The target is a GCN5-related N-acetyltransferase from Nocardiopsis: MFVCQPLQRAHRTDSFSCGKEELDSWLRRSALHARANNTAATFVWCEEGSTEVAAYYSFTSMSLEREELPKTLARGSMHRIPAVLLARLALHTRYQGQGLGPVLLVDAFERALAGNQVFAVRFLVVDALDEDAHTFYEKHGFRGIPGSMRLYRKMSDIAKTLE

The starting binder is a nanobody: EVQLVESGGGVVQPGGSLRLSCAASGFNFRNSKMYWYRQAAGIERELIASILLGVPITYVDSVKGRFTISRDNSENTMYLQMNSLRAEDTGLYYCASREYGPDDLLKASKKYWGQGTLVTVSS

Modelled complex:
Amino acid sequence: MFVCQPLQRAHRTDSFSCGKEELDSWLRRSALHARANNTAATFVWCEEGSTEVAAYYSFTSMSLEREELPKTLARGSMHRIPAVLLARLALHTRYQGQGLGPVLLVDAFERALAGNQVFAVRFLVVDALDEDAHTFYEKHGFRGIPGSMRLYRKMSDIAKTLE
Amino acid sequence: EVQLVESGGGVVQPGGSLRLSCAASGFNFRNSKMYWYRQAAGIERELIASILLGVPITYVDSVKGRFTISRDNSENTMYLQMNSLRAEDTGLYYCASREYGPDDLLKASKKYWGQGTLVTVSS
């Protein structure tokens, strides 16, 4: 049974490995500092009774430029549109191949929606690290921005799907 | 075949406690968001609590501090512990589930419903 909590100093991150060194290293070296400085919010999965991190995701505030969106979605918008970046989403290799990737993404959606009751952003944004990640997000309803590895989805569409 | 079977309903006095169970089969329980709804006479079904993994996601304000949602993946069972029951808690209590799998989870995934268990809080 996994529990999800904000990242704390007591969580063990030293053995975390998801198969992407950039994501492993950021969790070990940067995530607590980012939390302390309010530059990213990181949430972790642990098995009950354990402090060993099994999965994590992080959020950062951002703005989309109006030019990054289709004209129909950018109409009437300011030049820079408030959004939330799901900056990182990672599952320990020990738990991969069990259908938990989509569950981790849904957990992140629930967190973003809860935060949106306060901050009211229009889009959830992801930056895919590689083509496999890009395919994963497209498969799960994100739309790609041409010429980049960035994808987006309307927060209202996410809310409707999860109800 | 997906099945959700509620149990544990009954008649109880105000201030009393009940524990509801929802036994699940026919889908990947671990990978599912689970819900408790209730329906009082003449009113639409109301979401009262939900859980994803071992983490409660939602409690409606009227039950916060009194009701606790939990689950046991080894038994494929979700629970609702109801304490300090009040007359307004009377109703038909439904279990629901939404499975998340490798398919496109942001398109409408099917929500499955149980038959309900009746809770009556009266003197």

The site combines the target's N-terminal residues and W45, the loop and helix from Q98 to R111, the helical K139 and H140, and the C-terminal end. Numbering is sequential along each chain, with no antibody scheme. Every structure and binding effect here is computed rather than measured.

## Step 1

Problem: What is the binding consequence of K33V+D103S+L105H?

Solution: Greatly reduced predicted binding, with no reliable placement on the target. In the starting binder, K33 in CDR1 forms a salt bridge with target E110. In CDR3, D103 makes a backbone hydrogen bond to target H140, and L105 nestles against target P102, V106, F109 and H140. Lost charge pairing or hydrophobic contact could each contribute.

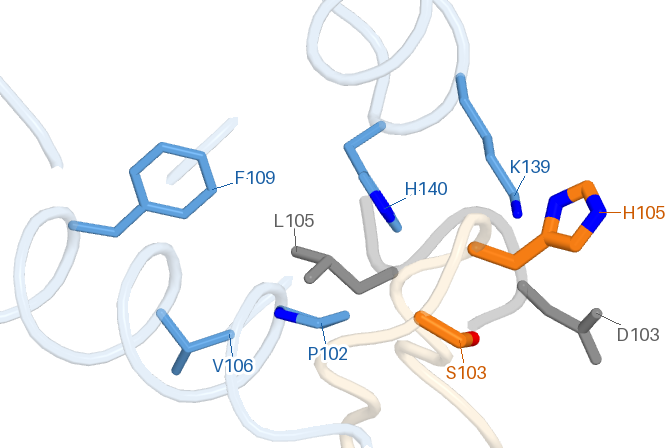
L105H+D103S on the earlier pose near target V106, F109 and H140, with old side chains gray, new ones orange and target residues blue. The close-ups each come from a single predicted structure, whose polar contacts are dashed; the discussion ignores those that don't recur across predictions.

## Step 2

Problem: What does Y100S+P102N do to binding?

Solution: It sharply weakens predicted binding, leaving the pose uncertain. In CDR3, Y100 rests on target V106 and L162, while the binder's P102 backbone bonds to target K139. Serine probably cannot cover the ring's hydrophobic footprint, and losing proline may loosen the loop.

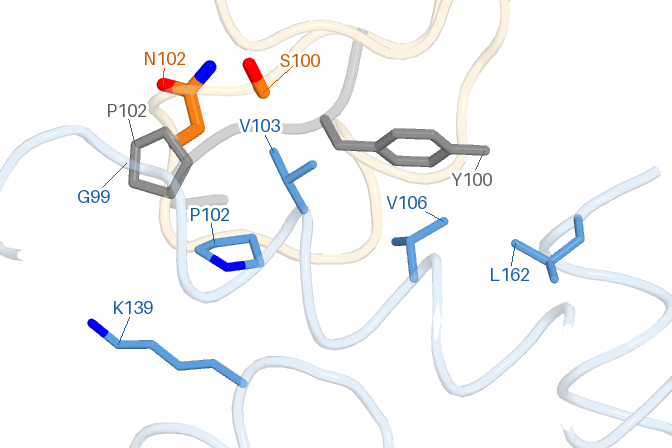
Y100S+P102N beside target V106, K139 and L162.

## Step 3

Problem: What is the effect of N31P+D104T+L106D?

Solution: Negative, and strongly so in the prediction, which yields no trustworthy complex. Binder N31 hydrogen-bonds to the target G99 backbone, binder D104 lies against target K139 and H140, and binder L106 meets target F109, G141, R153 and T161. Proline lacks asparagine's hydrogen-bond donor, and aspartate may be unwelcome beside that phenylalanine.

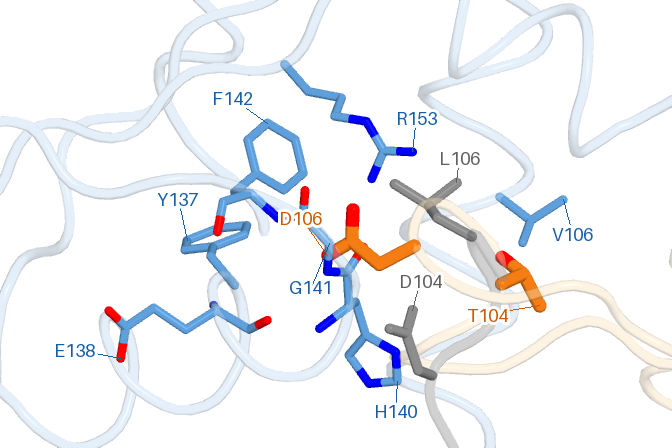
L106D+D104T on the earlier pose near target H140, G141 and R153.

## Step 4

Problem: Does R30S+N31L disrupt association with the target?

Solution: Yes, modelled association is badly disrupted, and no clear pose emerges. In CDR1, R30 hydrogen-bonds to target Q98 and leans on target L100, while N31 bonds to target G99. Serine is probably too short to stand in for arginine, and leucine's side chain cannot hydrogen-bond.

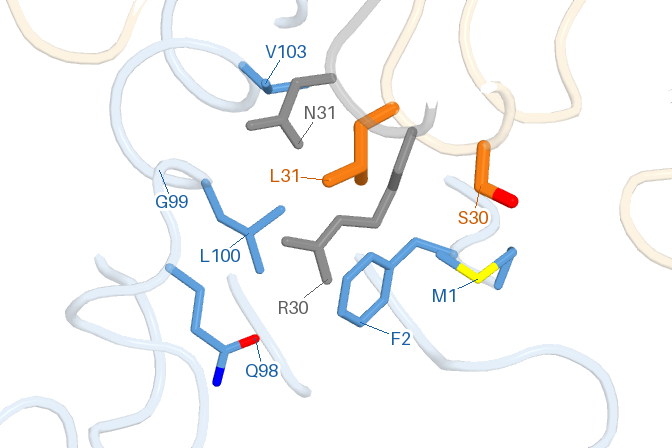
R30S+N31L beside target Q98, G99 and L100.

## Step 5

Problem: Does binding survive L52H+I57A+P102N intact?

Solution: No, predicted binding weakens greatly, and the new contacts are unresolved. In CDR2, L52 covers target V106 and D107, and I57 touches target E110. Polar histidine and small alanine may thin this packing, though the proline change, shared with step 2, could also matter.

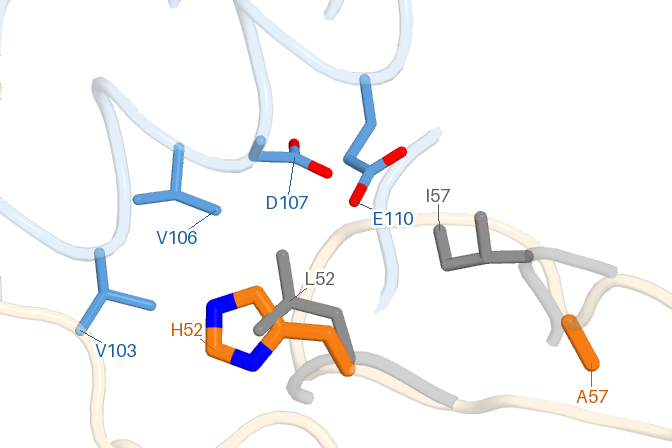
L52H+I57A on the earlier pose near target V106, D107 and E110.

## Step 6

Problem: How would you summarise the effect of I57K+P102Q+L106I?

Solution: Enhanced predicted binding, so this variant replaces the start as the running best. Binder K57 still touches target E110 and adds a salt bridge to target D107, plausibly suiting this acidic helix face. Binder I106 settles against target H140 and G141, giving up leucine's wider contacts, and Q102 has no steady partner. Binder N31 also loses its bond to target G99. The salt bridge may outweigh these losses, but no change is isolated.

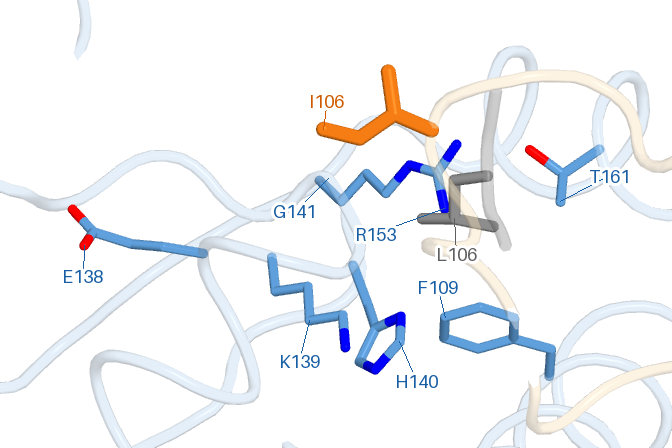
L106I beside target F109, H140, G141 and T161.

## Step 7

Problem: What does K57I+I106L do to binding?

Solution: It weakens computed binding severely, with no dependable pose. These reversions remove the lysine that pairs with target D107 and the isoleucine beside target H140 and G141. Since binder Q102 remains, at least one reverted position appears necessary for the step 6 gain.

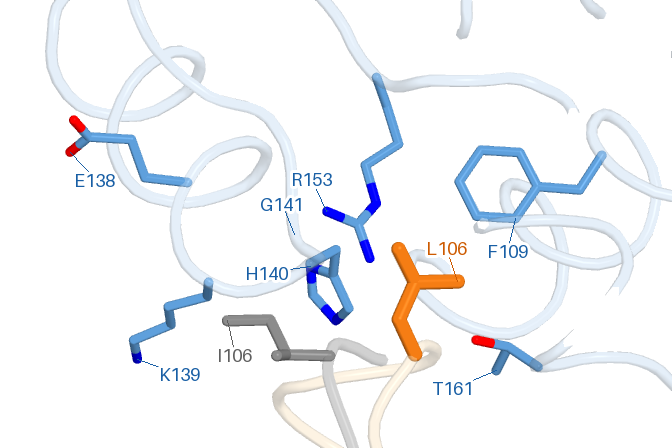
I106L beside target F109, H140 and G141.

## Step 8

Problem: What is the effect of L105S+K111H?

Solution: Positive, by prediction, and both CDR3 changes join the running best. Binder L105 had contacted target L105, V106, H140 and T161, whereas serine sits against target K139. Meanwhile, binder R98 gains hydrogen bonds to the backbone of target T161 and L162, and binder I106 reaches target F109. Binder position 111 only grazes target E163 either way. The smaller serine may let the loop reseat.

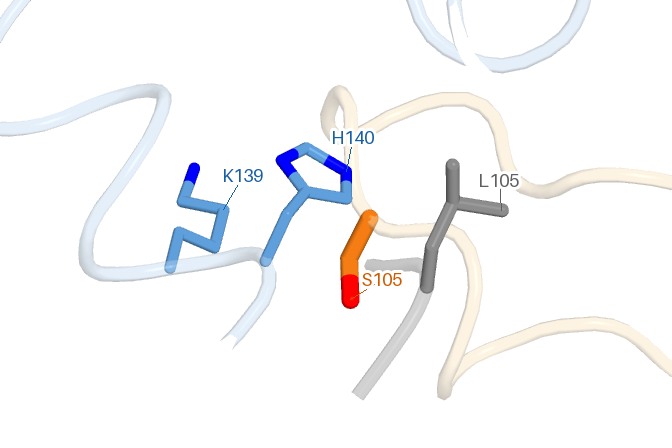
L105S near target K139 and H140, with the old binder laid onto the new pose.

## Step 9

Problem: Does L53I+D103E disrupt association?

Solution: Yes, predicted association suffers heavily, leaving the binder's position uncertain. L53 in CDR2 fits against target F2 and W45, and the binder's D103 backbone bonds to target K139. Both changes are conservative, and the contacts do not explain so large a loss.

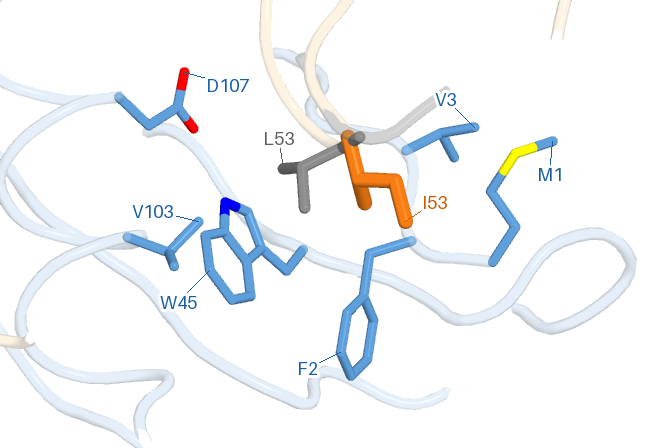
L53I on the earlier pose near target F2, W45 and V103.

## Step 10

Problem: Does binding come through N31F+R98N+D104Y intact?

Solution: No, it is predicted to fall steeply, without a credible pose. Binder N31, R98 and D104 hydrogen-bond to target Q98, the target's C-terminal backbone and target H140, respectively. Asparagine probably lacks arginine's reach from CDR3, and the new aromatic rings may crowd their surroundings.

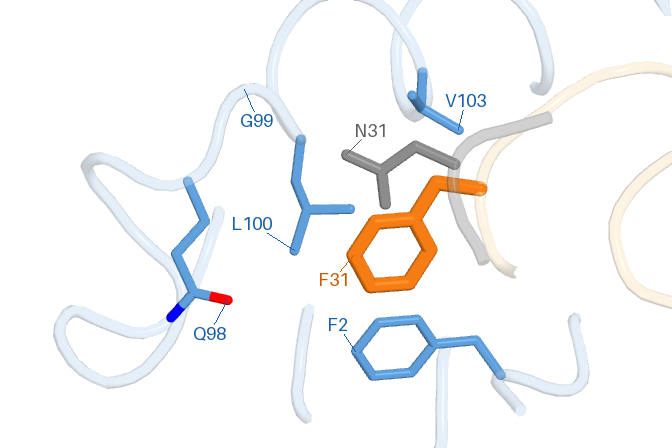
N31F beside target Q98, G99 and V103.

## Step 11

Problem: What is the binding consequence of L53Y+D104Y+S105Q?

Solution: Much reduced binding is expected, and the complex is poorly defined. Binder L53 adjoins target F2 and W45, while binder D104 and S105 meet target H140 and K139, respectively. Every replacement is larger, so crowding is plausible, though its location is unclear.

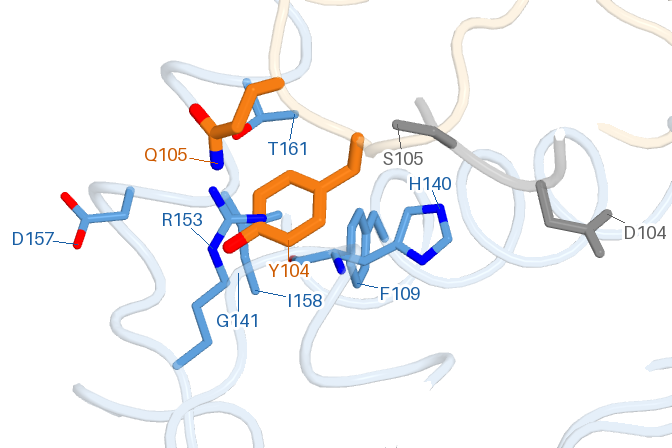
D104Y+S105Q on the earlier pose near target H140, R153 and T161.

## Step 12

Problem: What does S105Y+I106N do to binding?

Solution: It greatly weakens modelled binding. Tyrosine keeps serine's contact with target K139. Binder I106, however, had nestled among target P102, L105, V106, F109, H140 and T161, and asparagine merely brushes target K139, which suggests the loss of a hydrophobic anchor.

Elsewhere, binder G54 loses its backbone bond to target F2, and binder K57 loses its salt bridge, by now with target E110. Binder K33 and Y35 take over from R98 in bonding to target L162.

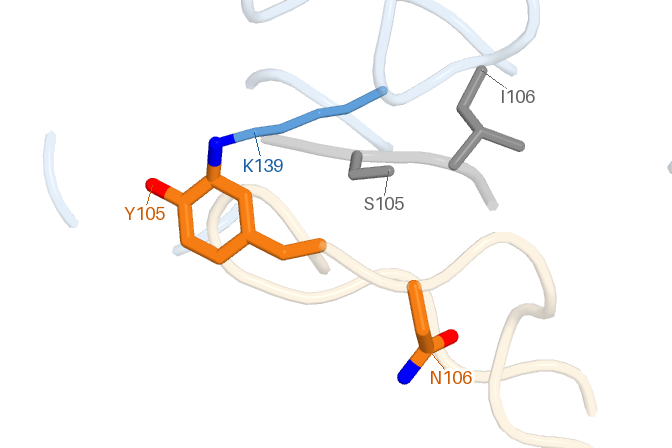
S105Y+I106N near target K139, with the old binder laid onto the new pose.

## Step 13

Problem: What is the effect of L53R+S105G?

Solution: Negative, by a wide predicted margin, with no settled pose. Arginine brings charge to the position facing target F2 and W45, while glycine removes the side chain beside target K139 and may make CDR3 too flexible.

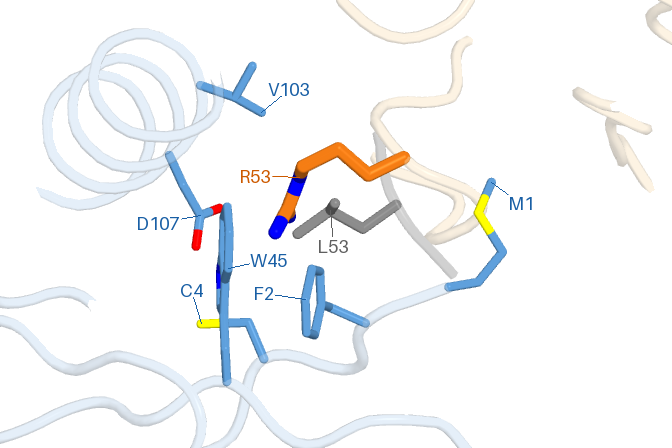
L53R beside target F2, W45 and D107.

## Step 14

Problem: Does L52Y+I106V disrupt association?

Solution: Yes, computed association is severely disrupted, and the new contacts cannot be trusted. Tyrosine may be too bulky where binder L52 meets target V106 and D107. Valine may underfill the space that isoleucine occupies beside target L105, F109 and H140.

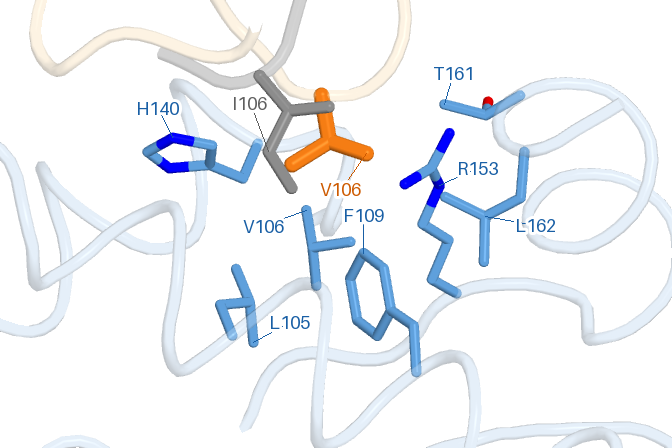
I106V among target L105, V106, F109 and H140.

## Step 15

Problem: Does binding survive Q102K+H111K intact?

Solution: Yes, and it is predicted to improve, so both changes are kept. Binder position 102 has no lasting target contact before or after, and restoring K111 removes only a glancing touch with target E163. Direct contacts do not explain the gain.

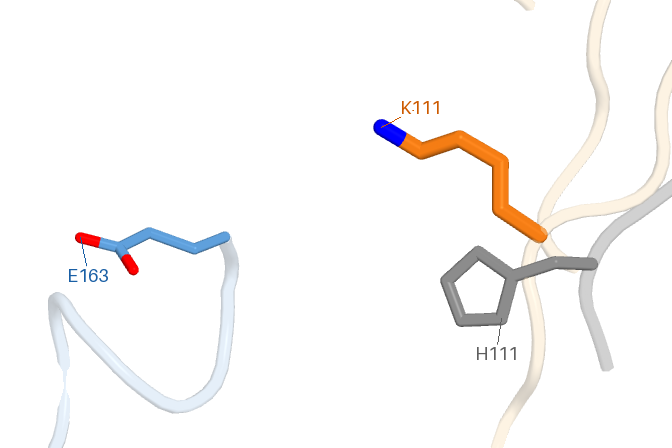
H111K near target E163.

## What the target wants

The best design overall comes from step 15, carries I57K+P102K+L105S+L106I, and is predicted to bind far better than the start: EVQLVESGGGVVQPGGSLRLSCAASGFNFRNSKMYWYRQAAGIERELIASILLGVPKTYVDSVKGRFTISRDNSENTMYLQMNSLRAEDTGLYYCASREYGKDDSIKASKKYWGQGTLVTVSS

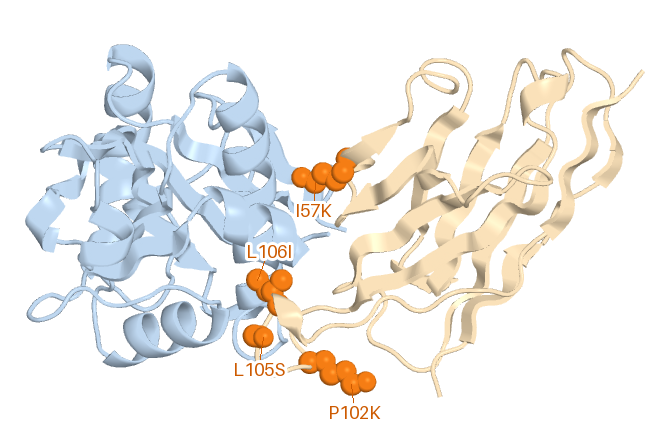
The final complex, with the target pale blue, the binder pale orange and side chains that differ from the start as orange spheres.

In this confidently modelled interface, the predictions favor medium-sized aliphatic side chains at the hydrophobic contacts. Binder L52 lies on target V106 and D107, binder L53 on target F2, W45 and V103, and binder I106 against target L105, V106, H140 and T161. Binder Y100 adds an aromatic ring over target V106, while binder G54 and V55 follow the target's N-terminal strand.

Around these, they favor lysines at binder 33 and 57 facing target E110 and D107, although K57 also sits near the like-charged target R111. They also favor keeping hydrogen-bond donors: binder R30 and N31 for target Q98, and binder R98 for the target E163 backbone. Small, polar serine appears to suit binder position 105.

The predictions disfavor variants that put polar residues at binder 106, reshape L52 or L53, enlarge binder 104 or 105, or strip away those donors. Because every step combines changes, these preferences are inferences from groups of changes.